How does a small protein grip a surface where greasy and charged side chains lie side by side? This site on a DNA methylase from Pseudomonas mixes leucine, valine and methionine with glutamate and arginine, so a binder must cover hydrocarbon while accommodating the charges around it. Every structure and binding effect here is a model's prediction, not an experimental finding.

Target sequence: MPPKHRPLPAWHKQRARELRTTATDAEVRLWYCLRSGRLGGLKFRRQHPLPPYILDFYCEAAKLAVELDGSQHGGEDDAARTLDLEREGIMVLRFWNDQALKETEAVLQEIYRVASERIALLTL

Starting binder sequence: MLELMRQILQLYKSGKIRDSVFAHAMRTRFGFPEPANIPLPEGFENMSPSEKKRYMDRKTAEVHAKEAEKILKENQ

Modelled complex:
Amino acid sequence: MPPKHRPLPAWHKQRARELRTTATDAEVRLWYCLRSGRLGGLKFRRQHPLPPYILDFYCEAAKLAVELDGSQHGGEDDAARTLDLEREGIMVLRFWNDQALKETEAVLQEIYRVASERIALLTL
Amino acid sequence: MLELMRQILQLYKSGKIRDSVFAHAMRTRFGFPEPANIPLPEGFENMSPSEKKRYMDRKTAEVHAKEAEKILKENQ
Repeated sequence: MPPKHRPLPAWHKQRARELRTTATDAEVRLWYCLRSGRLGGLKFRRQHPLPPYILDFYCEAAKLAVELDGSQHGGEDDAARTLDLEREGIMVLRFWNDQALKETEAVLQEIYRVASERIALLTL
Repeated sequence: MLELMRQILQLYKSGKIRDSVFAHAMRTRFGFPEPANIPLPEGFENMSPSEKKRYMDRKTAEVHAKEAEKILKENQ
């Protein structure tokens, strides 16, 4: 017979810490790969302000925002955010945190291809 | 305006830009609307979010490419 209340404070704190740690690890891993032009010379910025938003990673040359799941919201406003960015000519590419950690090379290949295609299109 | 559309269509048809990049460009640069009547395949609701997006991008790109071809032909 389970008790009426679980030891929720400790259990919730541990779960919240685990979720935050995964998101932080994914952001750090991806930034390490993107910083200083390491991905094919592409210039990315981290935490790029575009009010009212802050973009996880942004490449101006490709007008490409790369965002990790759970980095800015609970997914409630993803559609509105995407539409607002599209009005600015910005394309949004999203990945799950565990994709960025477990499939880093595939994520980087996708970012590189999309950015390269965007640059080719934008320089017309 | 029509020359830019032709150039973007050529990038798409030659395989130099993918469905999602093409669809985004047609929407943001030329105001192409999201297609209203894309038939959903059986089992669509069980597809992963990435599979759903890939399917919708492909169908959107196909519709946009046909409309772009029509516009360009009519304005030759």

Each step mutates the working design, the best binder so far, and is compared with it. The binder has 76 residues, and every residue discussed from position 86 upward belongs to the target.

## Step 1: Val21

How would you summarise the binding consequence of V21Q?

Prediction: Greatly reduced binding. Val21, on the binder's second helix, rests against the target's Met91 and Glu117. With glutamine, the model cannot place the binder reliably. A longer, polar side chain probably fits poorly where a compact hydrocarbon sat. Valine stays.

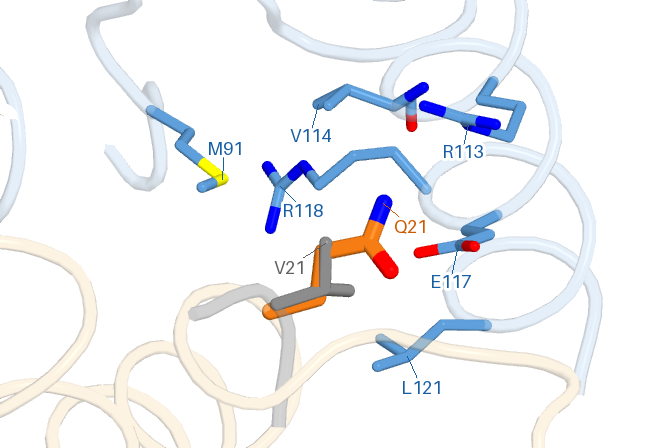
V21Q overlaid on the earlier pose near Met91, Glu117 and Arg118, with the old side chain gray, the new one orange and target residues blue. Only one of the repeated predictions is pictured each time, with dashes for its possible hydrogen bonds; the text counts only contacts that most of the models share.

## Step 2: Lys16, Arg18 and His24

What's the binding outcome of K16E, R18K and H24Y?

Prediction: A large reduction. In the binder's loop, Lys16 grazes Glu117, while Arg18 forms salt bridges with Glu110 and Glu117. His24, on helix 2, touches Glu86 and Met91 and hydrogen-bonds to Arg118. No dependable binding arrangement emerges. A new negative charge near Glu117 could contribute, but the mutations cannot be judged separately, and all are dropped.

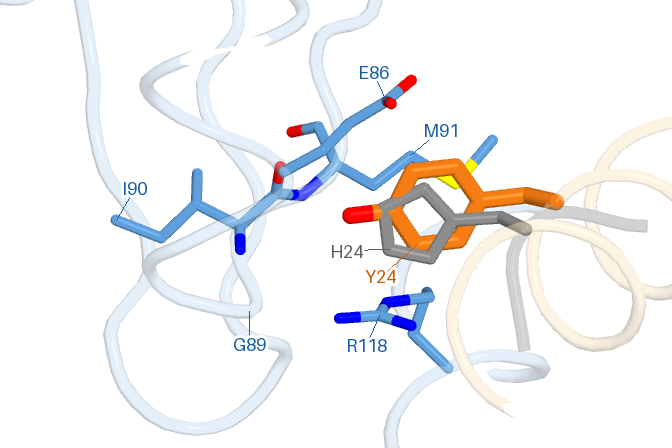
H24Y beside the target's Glu86, Met91 and Arg118.

## Step 3: Tyr55

Can you tell whether Y55F damages the interface?

Prediction: No, it likely benefits binding. The mutation removes a hydroxyl group on the binder's third helix. Neither ring makes lasting contact with the target, so the contacts do not explain the gain. Phe55 joins the working design.

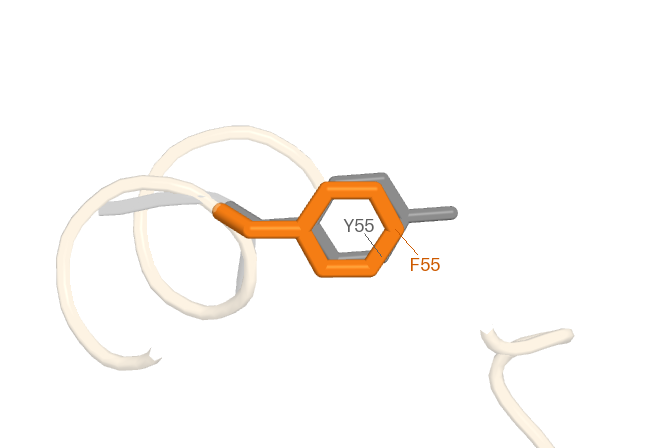
Y55F, with no target residue close enough to be drawn.

## Step 4: Gln7, Val21 and Ala25

Is binding impaired by Q7Y, V21P and A25R?

Prediction: Yes, severely. Gln7, on helix 1, lies against the target's Leu124. On helix 2, Val21 meets Met91, Glu117 and Arg118, and Ala25 meets Leu121. The variant's position on the target becomes uncertain. Proline may distort the helix, and arginine may crowd the space that alanine fills. None is kept.

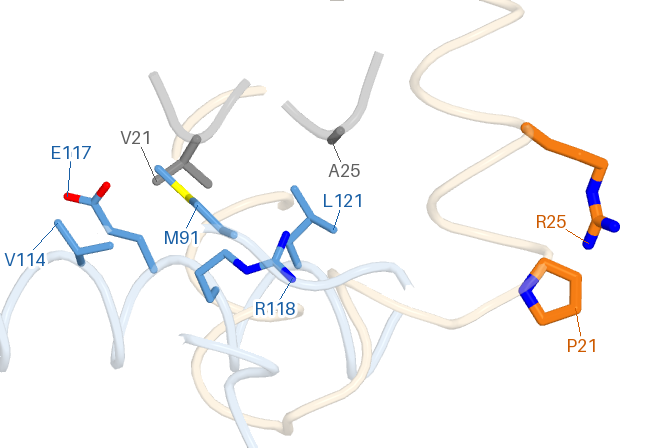
V21P and A25R overlaid on the earlier pose near Met91, Glu117 and Leu121.

## Step 5: Arg18, Val21 and Ser50

Do R18S, V21T and S50K weaken or strengthen binding?

Prediction: They weaken it greatly. Ser18 trades arginine's salt bridges for hydrogen bonds to the target's Arg113 and Glu117. Thr21 hydrogen-bonds to Glu117 and touches Leu121, but leaves Met91 and Arg118. Position 50, on helix 3, stays clear of the target. The new polar bonds may be poor compensation for lost packing, and the set is discarded.

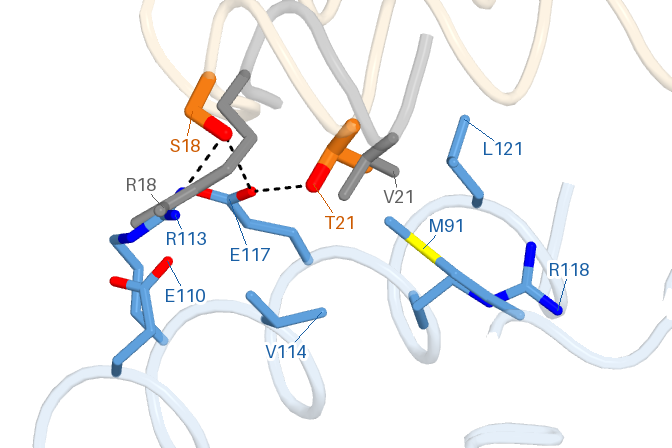
R18S and V21T near the target's Met91, Arg113, Glu117 and Leu121.

## Step 6: Leu4

How would you sum up the effect of L4P on binding?

Prediction: Reduced binding. Leu4, on helix 1, nestles against the target's Leu124. Proline loses that contact, as does the binder's Leu11, although Arg29 gains a hydrogen bond to the Leu124 backbone. Proline offers less hydrocarbon reach and may also unsettle the helix. Leucine remains.

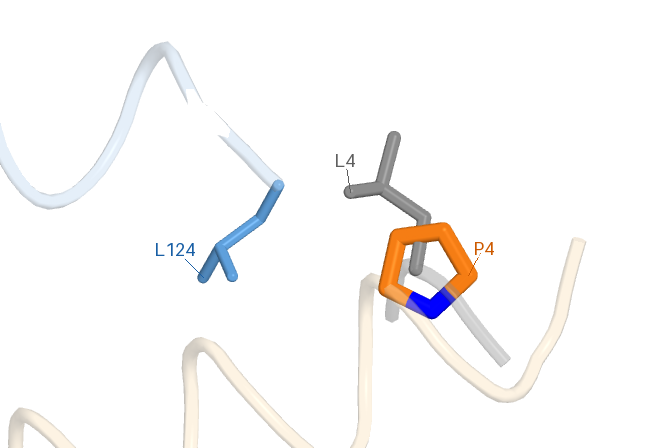
L4P beside the target's Leu124.

## Step 7: Arg29

What happens to binding with R29K?

Prediction: A reduction. Arg29, on helix 2, brushes the target's Leu121 and Leu122, whereas lysine brushes only Leu121. Elsewhere, contacts around Val114 shuffle, and the binder's His24 loses both its packing against Glu86 and its hydrogen bond to the Ile90 backbone. Since the charge is unchanged, these indirect shifts may be the cost. Arg29 stays.

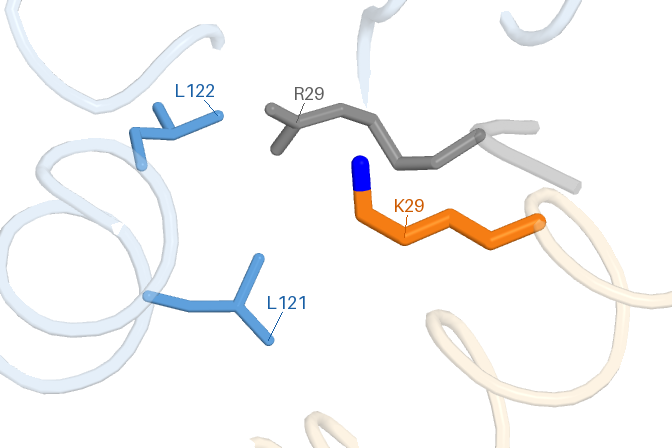
R29K near the target's Leu121 and Leu122.

## Step 8: Val21 and Thr28

Would you expect V21W and T28Y to damage the interface?

Prediction: Yes, binding likely suffers badly. Both mutations put large rings on helix 2, where Val21 fits against Met91, Glu117 and Arg118 and Thr28 meets Glu86. The model finds no convincing placement. Crowding is plausible, though either ring could be responsible, and neither is kept.

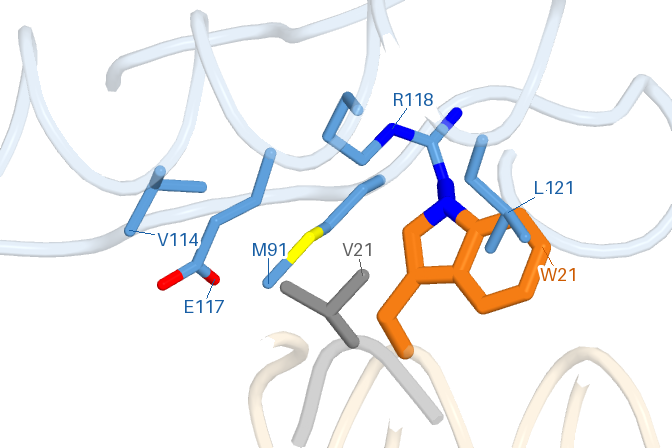
V21W among the target's Met91, Glu117, Arg118 and Leu121.

## Step 9: Arg18

Is binding impaired by R18S alone?

Prediction: No, it's about the same. Serine gives up the salt bridges to Glu110 and Glu117, but hydrogen-bonds to Arg113 and Glu117 and preserves the backbone hydrogen bond to Glu117. Those bridges therefore seem dispensable here, pointing to V21T, S50K or the combination as the trouble in step 5. With no clear gain, Arg18 stays.

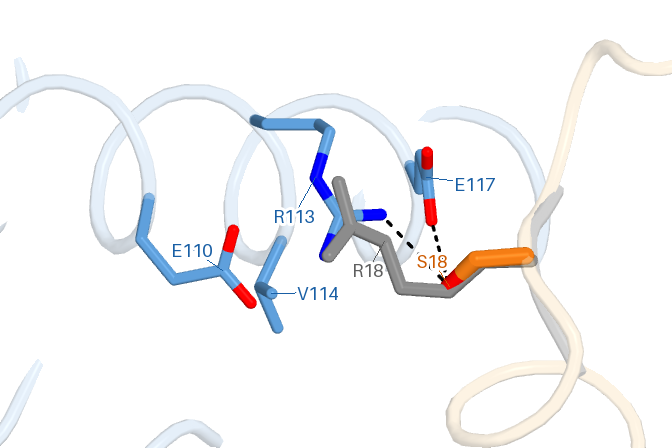
R18S near the target's Glu110, Arg113 and Glu117.

## Step 10: Ser20, Arg29 and Ser50

Do S20R, R29K and S50R strengthen or weaken binding?

Prediction: They strengthen it. On helix 2, Ser20 only skims the target's Met91, but arginine lies against it and forms a salt bridge with Glu110. Arg50 reaches from helix 3 to pair with Glu103. Lys29 merely brushes Leu121, and Arg18 loses its bridge to Glu117. Since R29K alone is unfavorable, the new arginines probably supply the gain, in unknown shares. All three mutations are carried forward.

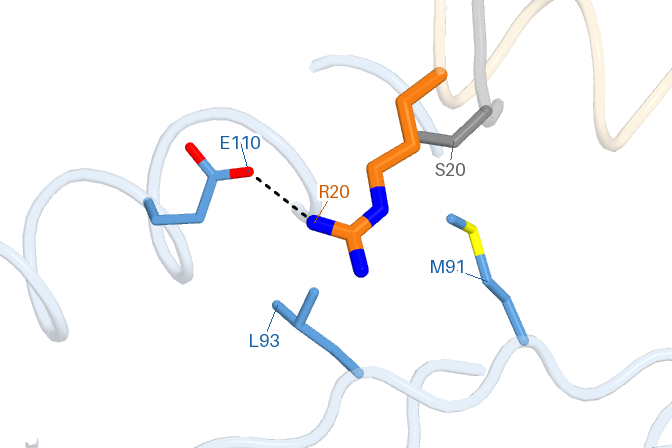
S20R beside the target's Met91, Leu93 and Glu110.

## Step 11: Gln7, Arg18 and Lys29

How would you describe the binding consequence of Q7L, R18Q and K29G?

Prediction: Sharply reduced binding. In the working design, Gln7 touches the target's Leu124, Arg18 lies against Arg113 and Glu117, and Lys29 grazes Leu121. The variant has no trustworthy placement to inspect. Glycine could loosen helix 2, but the cause is unresolved and the set is dropped.

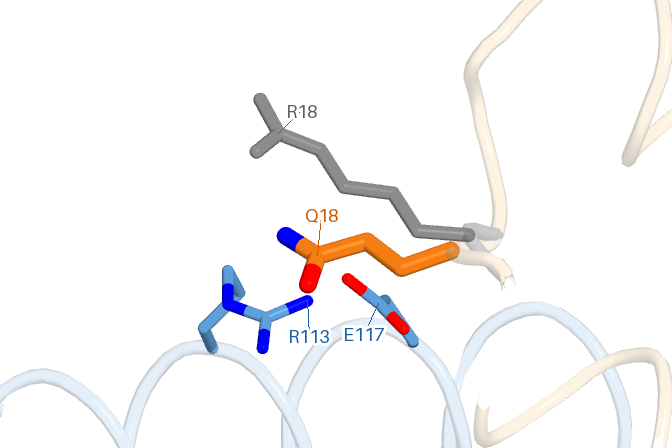
R18Q overlaid on the earlier pose near Arg113 and Glu117.

## Step 12: His24 and Lys53

What's the binding outcome of H24F and K53Q?

Prediction: An improvement. His24 now hydrogen-bonds to the target's Glu86 and touches Met91. Phenylalanine gives up that bond but spreads across Glu86, Gly89, Ile90, Met91 and Arg118, while Lys29 settles against Leu121. The Arg20 and Arg50 salt bridges disappear. Position 53, on helix 3, has no lasting target contact either way. Broader nonpolar packing is a plausible explanation, although H24F is not tested alone. Both mutations enter the working design.

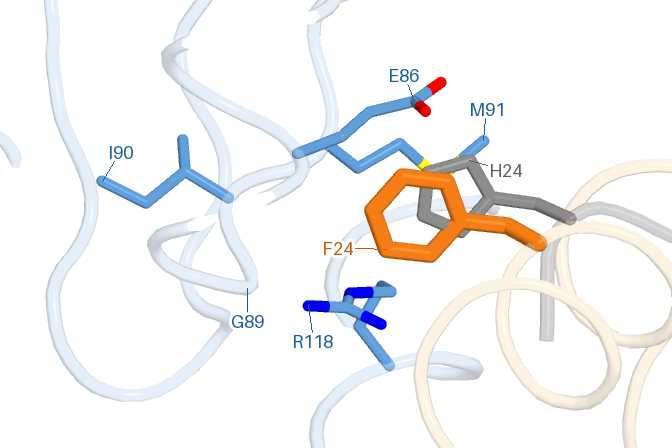
H24F among the target's Glu86, Gly89, Ile90, Met91 and Arg118.

## Step 13: Phe24 and Arg27

Can you say whether F24W and R27Y damage the interface?

Prediction: Yes, binding likely suffers greatly. Tryptophan enlarges the ring beside the target's Met91, and tyrosine removes the positive charge with which Arg27, on helix 2, pairs with Glu86. No reliable complex is modelled. Poor fit, the lost salt bridge or both could be responsible. Neither mutation is kept.

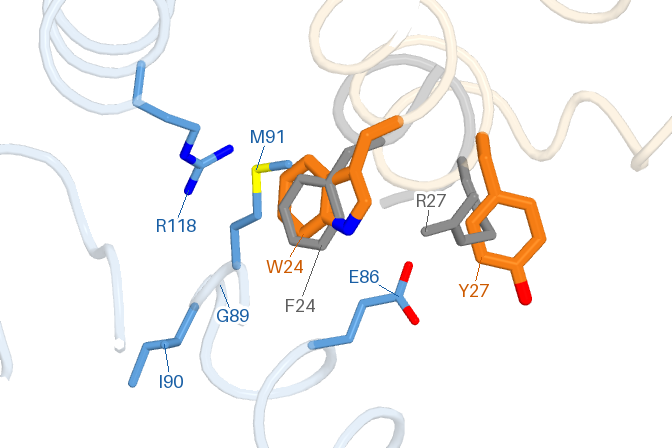
F24W and R27Y near the target's Glu86, Met91 and Arg118.

## Step 14: Leu4 and Arg27

Is binding impaired by L4I and R27Y?

Prediction: Yes, heavily. Isoleucine changes the branching of the side chain against the target's Leu124, and tyrosine again cannot form a salt bridge with Glu86. The binder's placement is uncertain. R27Y is shared with step 13, making it a suspect without isolating it. Both are discarded.

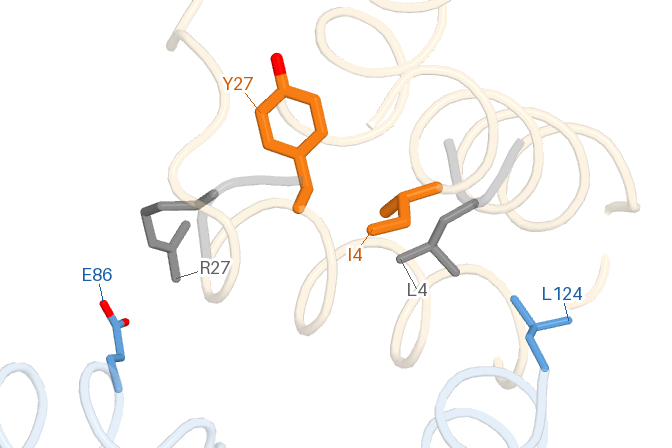
R27Y and L4I overlaid on the earlier pose beside Glu86 and Leu124.

## Step 15: Arg18, Thr28 and Lys29

Do R18S, T28K and K29V weaken or strengthen binding?

Prediction: They weaken it greatly. Ser18 retains hydrogen bonding to the target's Glu117. Thr28 only skims Glu86, and its replacement lies against Gly89, which Phe24 no longer touches. Val29 loses lysine's contact with Leu121. Gln7 also leaves Leu124 and Leu11 leaves Leu121, though Arg50 regains its bridge to Glu103. Given the earlier tolerance of R18S, the helix 2 mutations are likelier causes. None is kept.

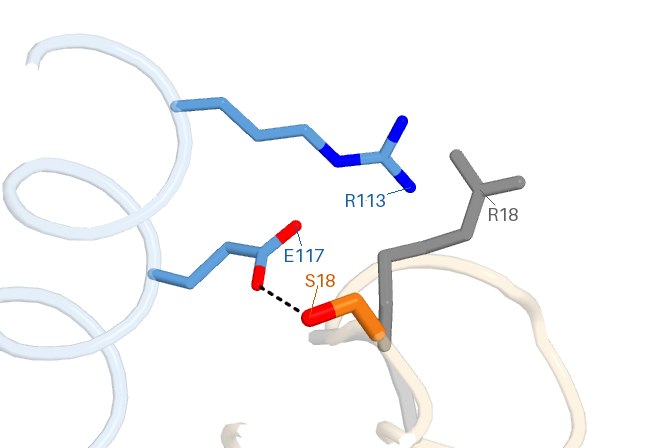
R18S beside the target's Arg113 and Glu117.

## Step 16: Val21 and Arg27

How would you summarise the effect of V21E and R27Q on binding?

Prediction: Much reduced binding. Glutamate replaces valine's hydrocarbon with a negative charge beside the target's Glu117, while neutral glutamine cannot sustain the salt bridge to Glu86. The model cannot position the variant with confidence. Both changes look electrostatically unfavorable, and both are dropped.

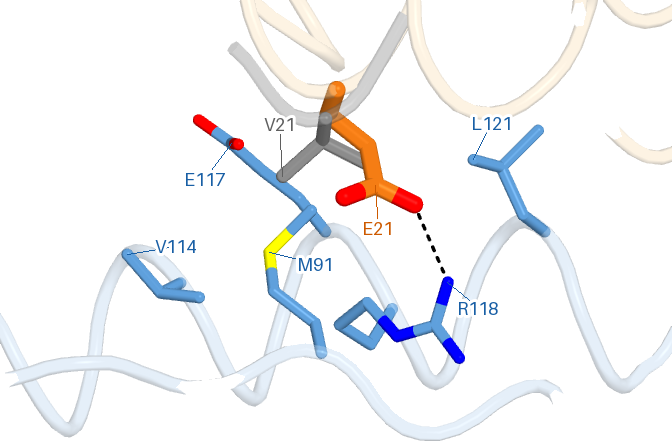
V21E near the target's Met91, Glu117 and Arg118.

## Step 17: Ile17 and Arg18

What becomes of binding with I17M and R18K?

Prediction: A large reduction. In the binder's loop, Ile17 rests on the target's Glu117, whereas methionine meets Leu121. Lys18 keeps the backbone hydrogen bond to Glu117 and remains near the like-charged Arg113, but stops packing against Glu117. Leu11 loses both Leu121 and Leu124, suggesting that these mild substitutions disturb the neighboring hydrophobic contacts. The working design is unchanged.

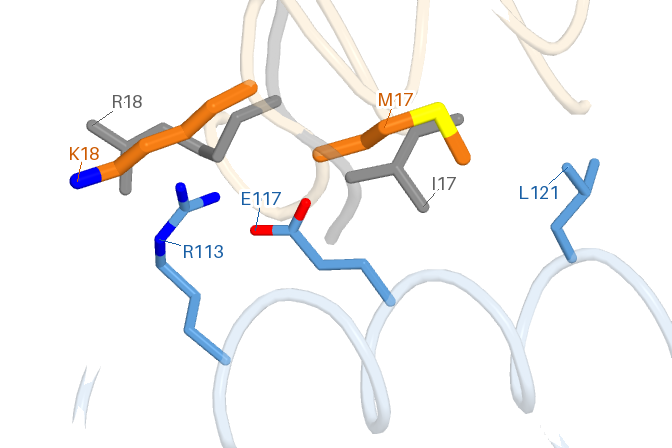
R18K and I17M near the target's Arg113, Glu117 and Leu121.

## Step 18: Arg20, Phe24 and Thr28

Would you expect R20Y, F24W and T28I to harm the interface?

Prediction: Yes, binding likely suffers badly. Tyr20 still touches the target's Met91 but lacks arginine's hydrogen bond to the Val92 backbone. Trp24 hydrogen-bonds to Glu86 and reaches Leu121, yet leaves Gly89 and Ile90. Ile28 presses on Glu86, and Val21 loses Arg118. The bulkier residues may seat helix 2 less well, and none is adopted.

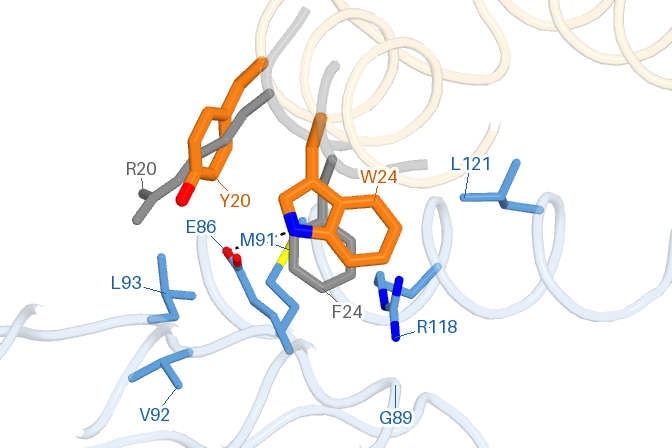
F24W and R20Y near the target's Glu86, Met91, Val92 and Leu121.

## Step 19: Leu4 and Ile8

Is binding impaired by L4F and I8Y?

Prediction: Yes, severely. On helix 1, Leu4 meets the target's Leu124 and Ile8 meets Leu121. With aromatic rings in their place, no dependable complex emerges. Rigid, bulky side chains may fit these leucines less well than branched aliphatic ones. Both mutations are dropped.

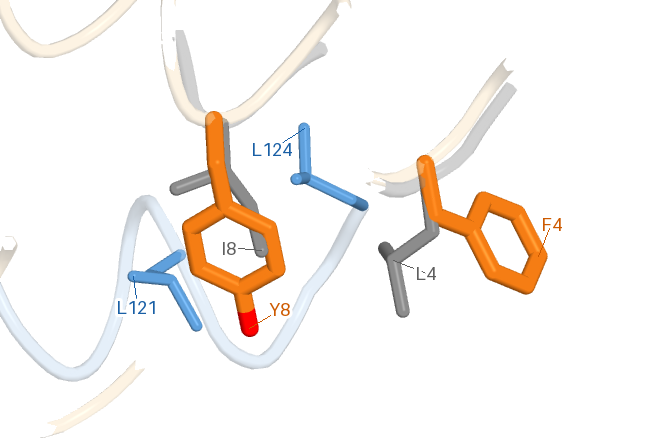
I8Y and L4F overlaid on the earlier pose beside Leu121 and Leu124.

## What the target wants

The best design comes from step 12 and carries S20R, H24F, R29K, S50R, K53Q and Y55F. It is predicted to bind far better than the starting design, with a confidently modelled interface.

Final binder sequence: MLELMRQILQLYKSGKIRDRVFAFAMRTKFGFPEPANIPLPEGFENMSPREKQRFMDRKTAEVHAKEAEKILKENQ

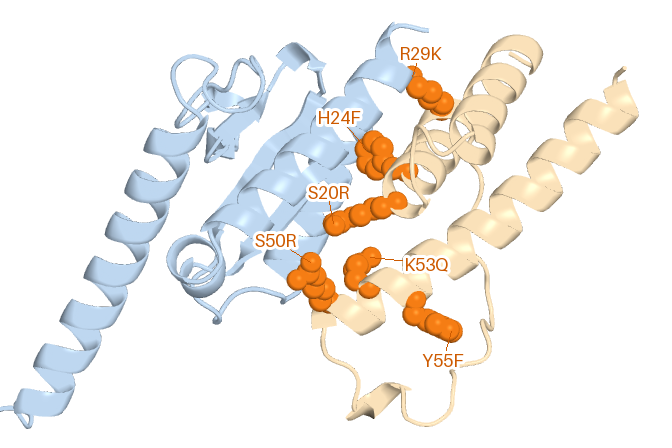
The final complex, with the target pale blue, the binder pale orange and side chains that differ from the start shown as orange spheres.

The predictions favor aliphatic cover for the target's Leu121 and Leu124, supplied by the binder's Leu4, Ile8 and Leu11 with help from Gln7, Ala25 and Lys29. Around Met91, they favor compact, nonpolar valine at position 21 and phenylalanine at 24.

Polar contacts frame this packing. Arg27 pairs with the target's Glu86, Arg20 hydrogen-bonds to the Val92 backbone, and the loop holds Glu117 through Ile17's side chain and Arg18's backbone. Position 18 tolerates serine when changed alone, and the salt bridges to Glu103 and Glu110 appear optional.

The predictions disfavor proline in the contacting helices, polar or bulky replacements for Val21, tryptophan at 24, loss of the charge at 27, and changes that pull Leu11 off the target's leucines. Apart from V21Q and L4P, these warnings rest on combined mutations and remain inferences.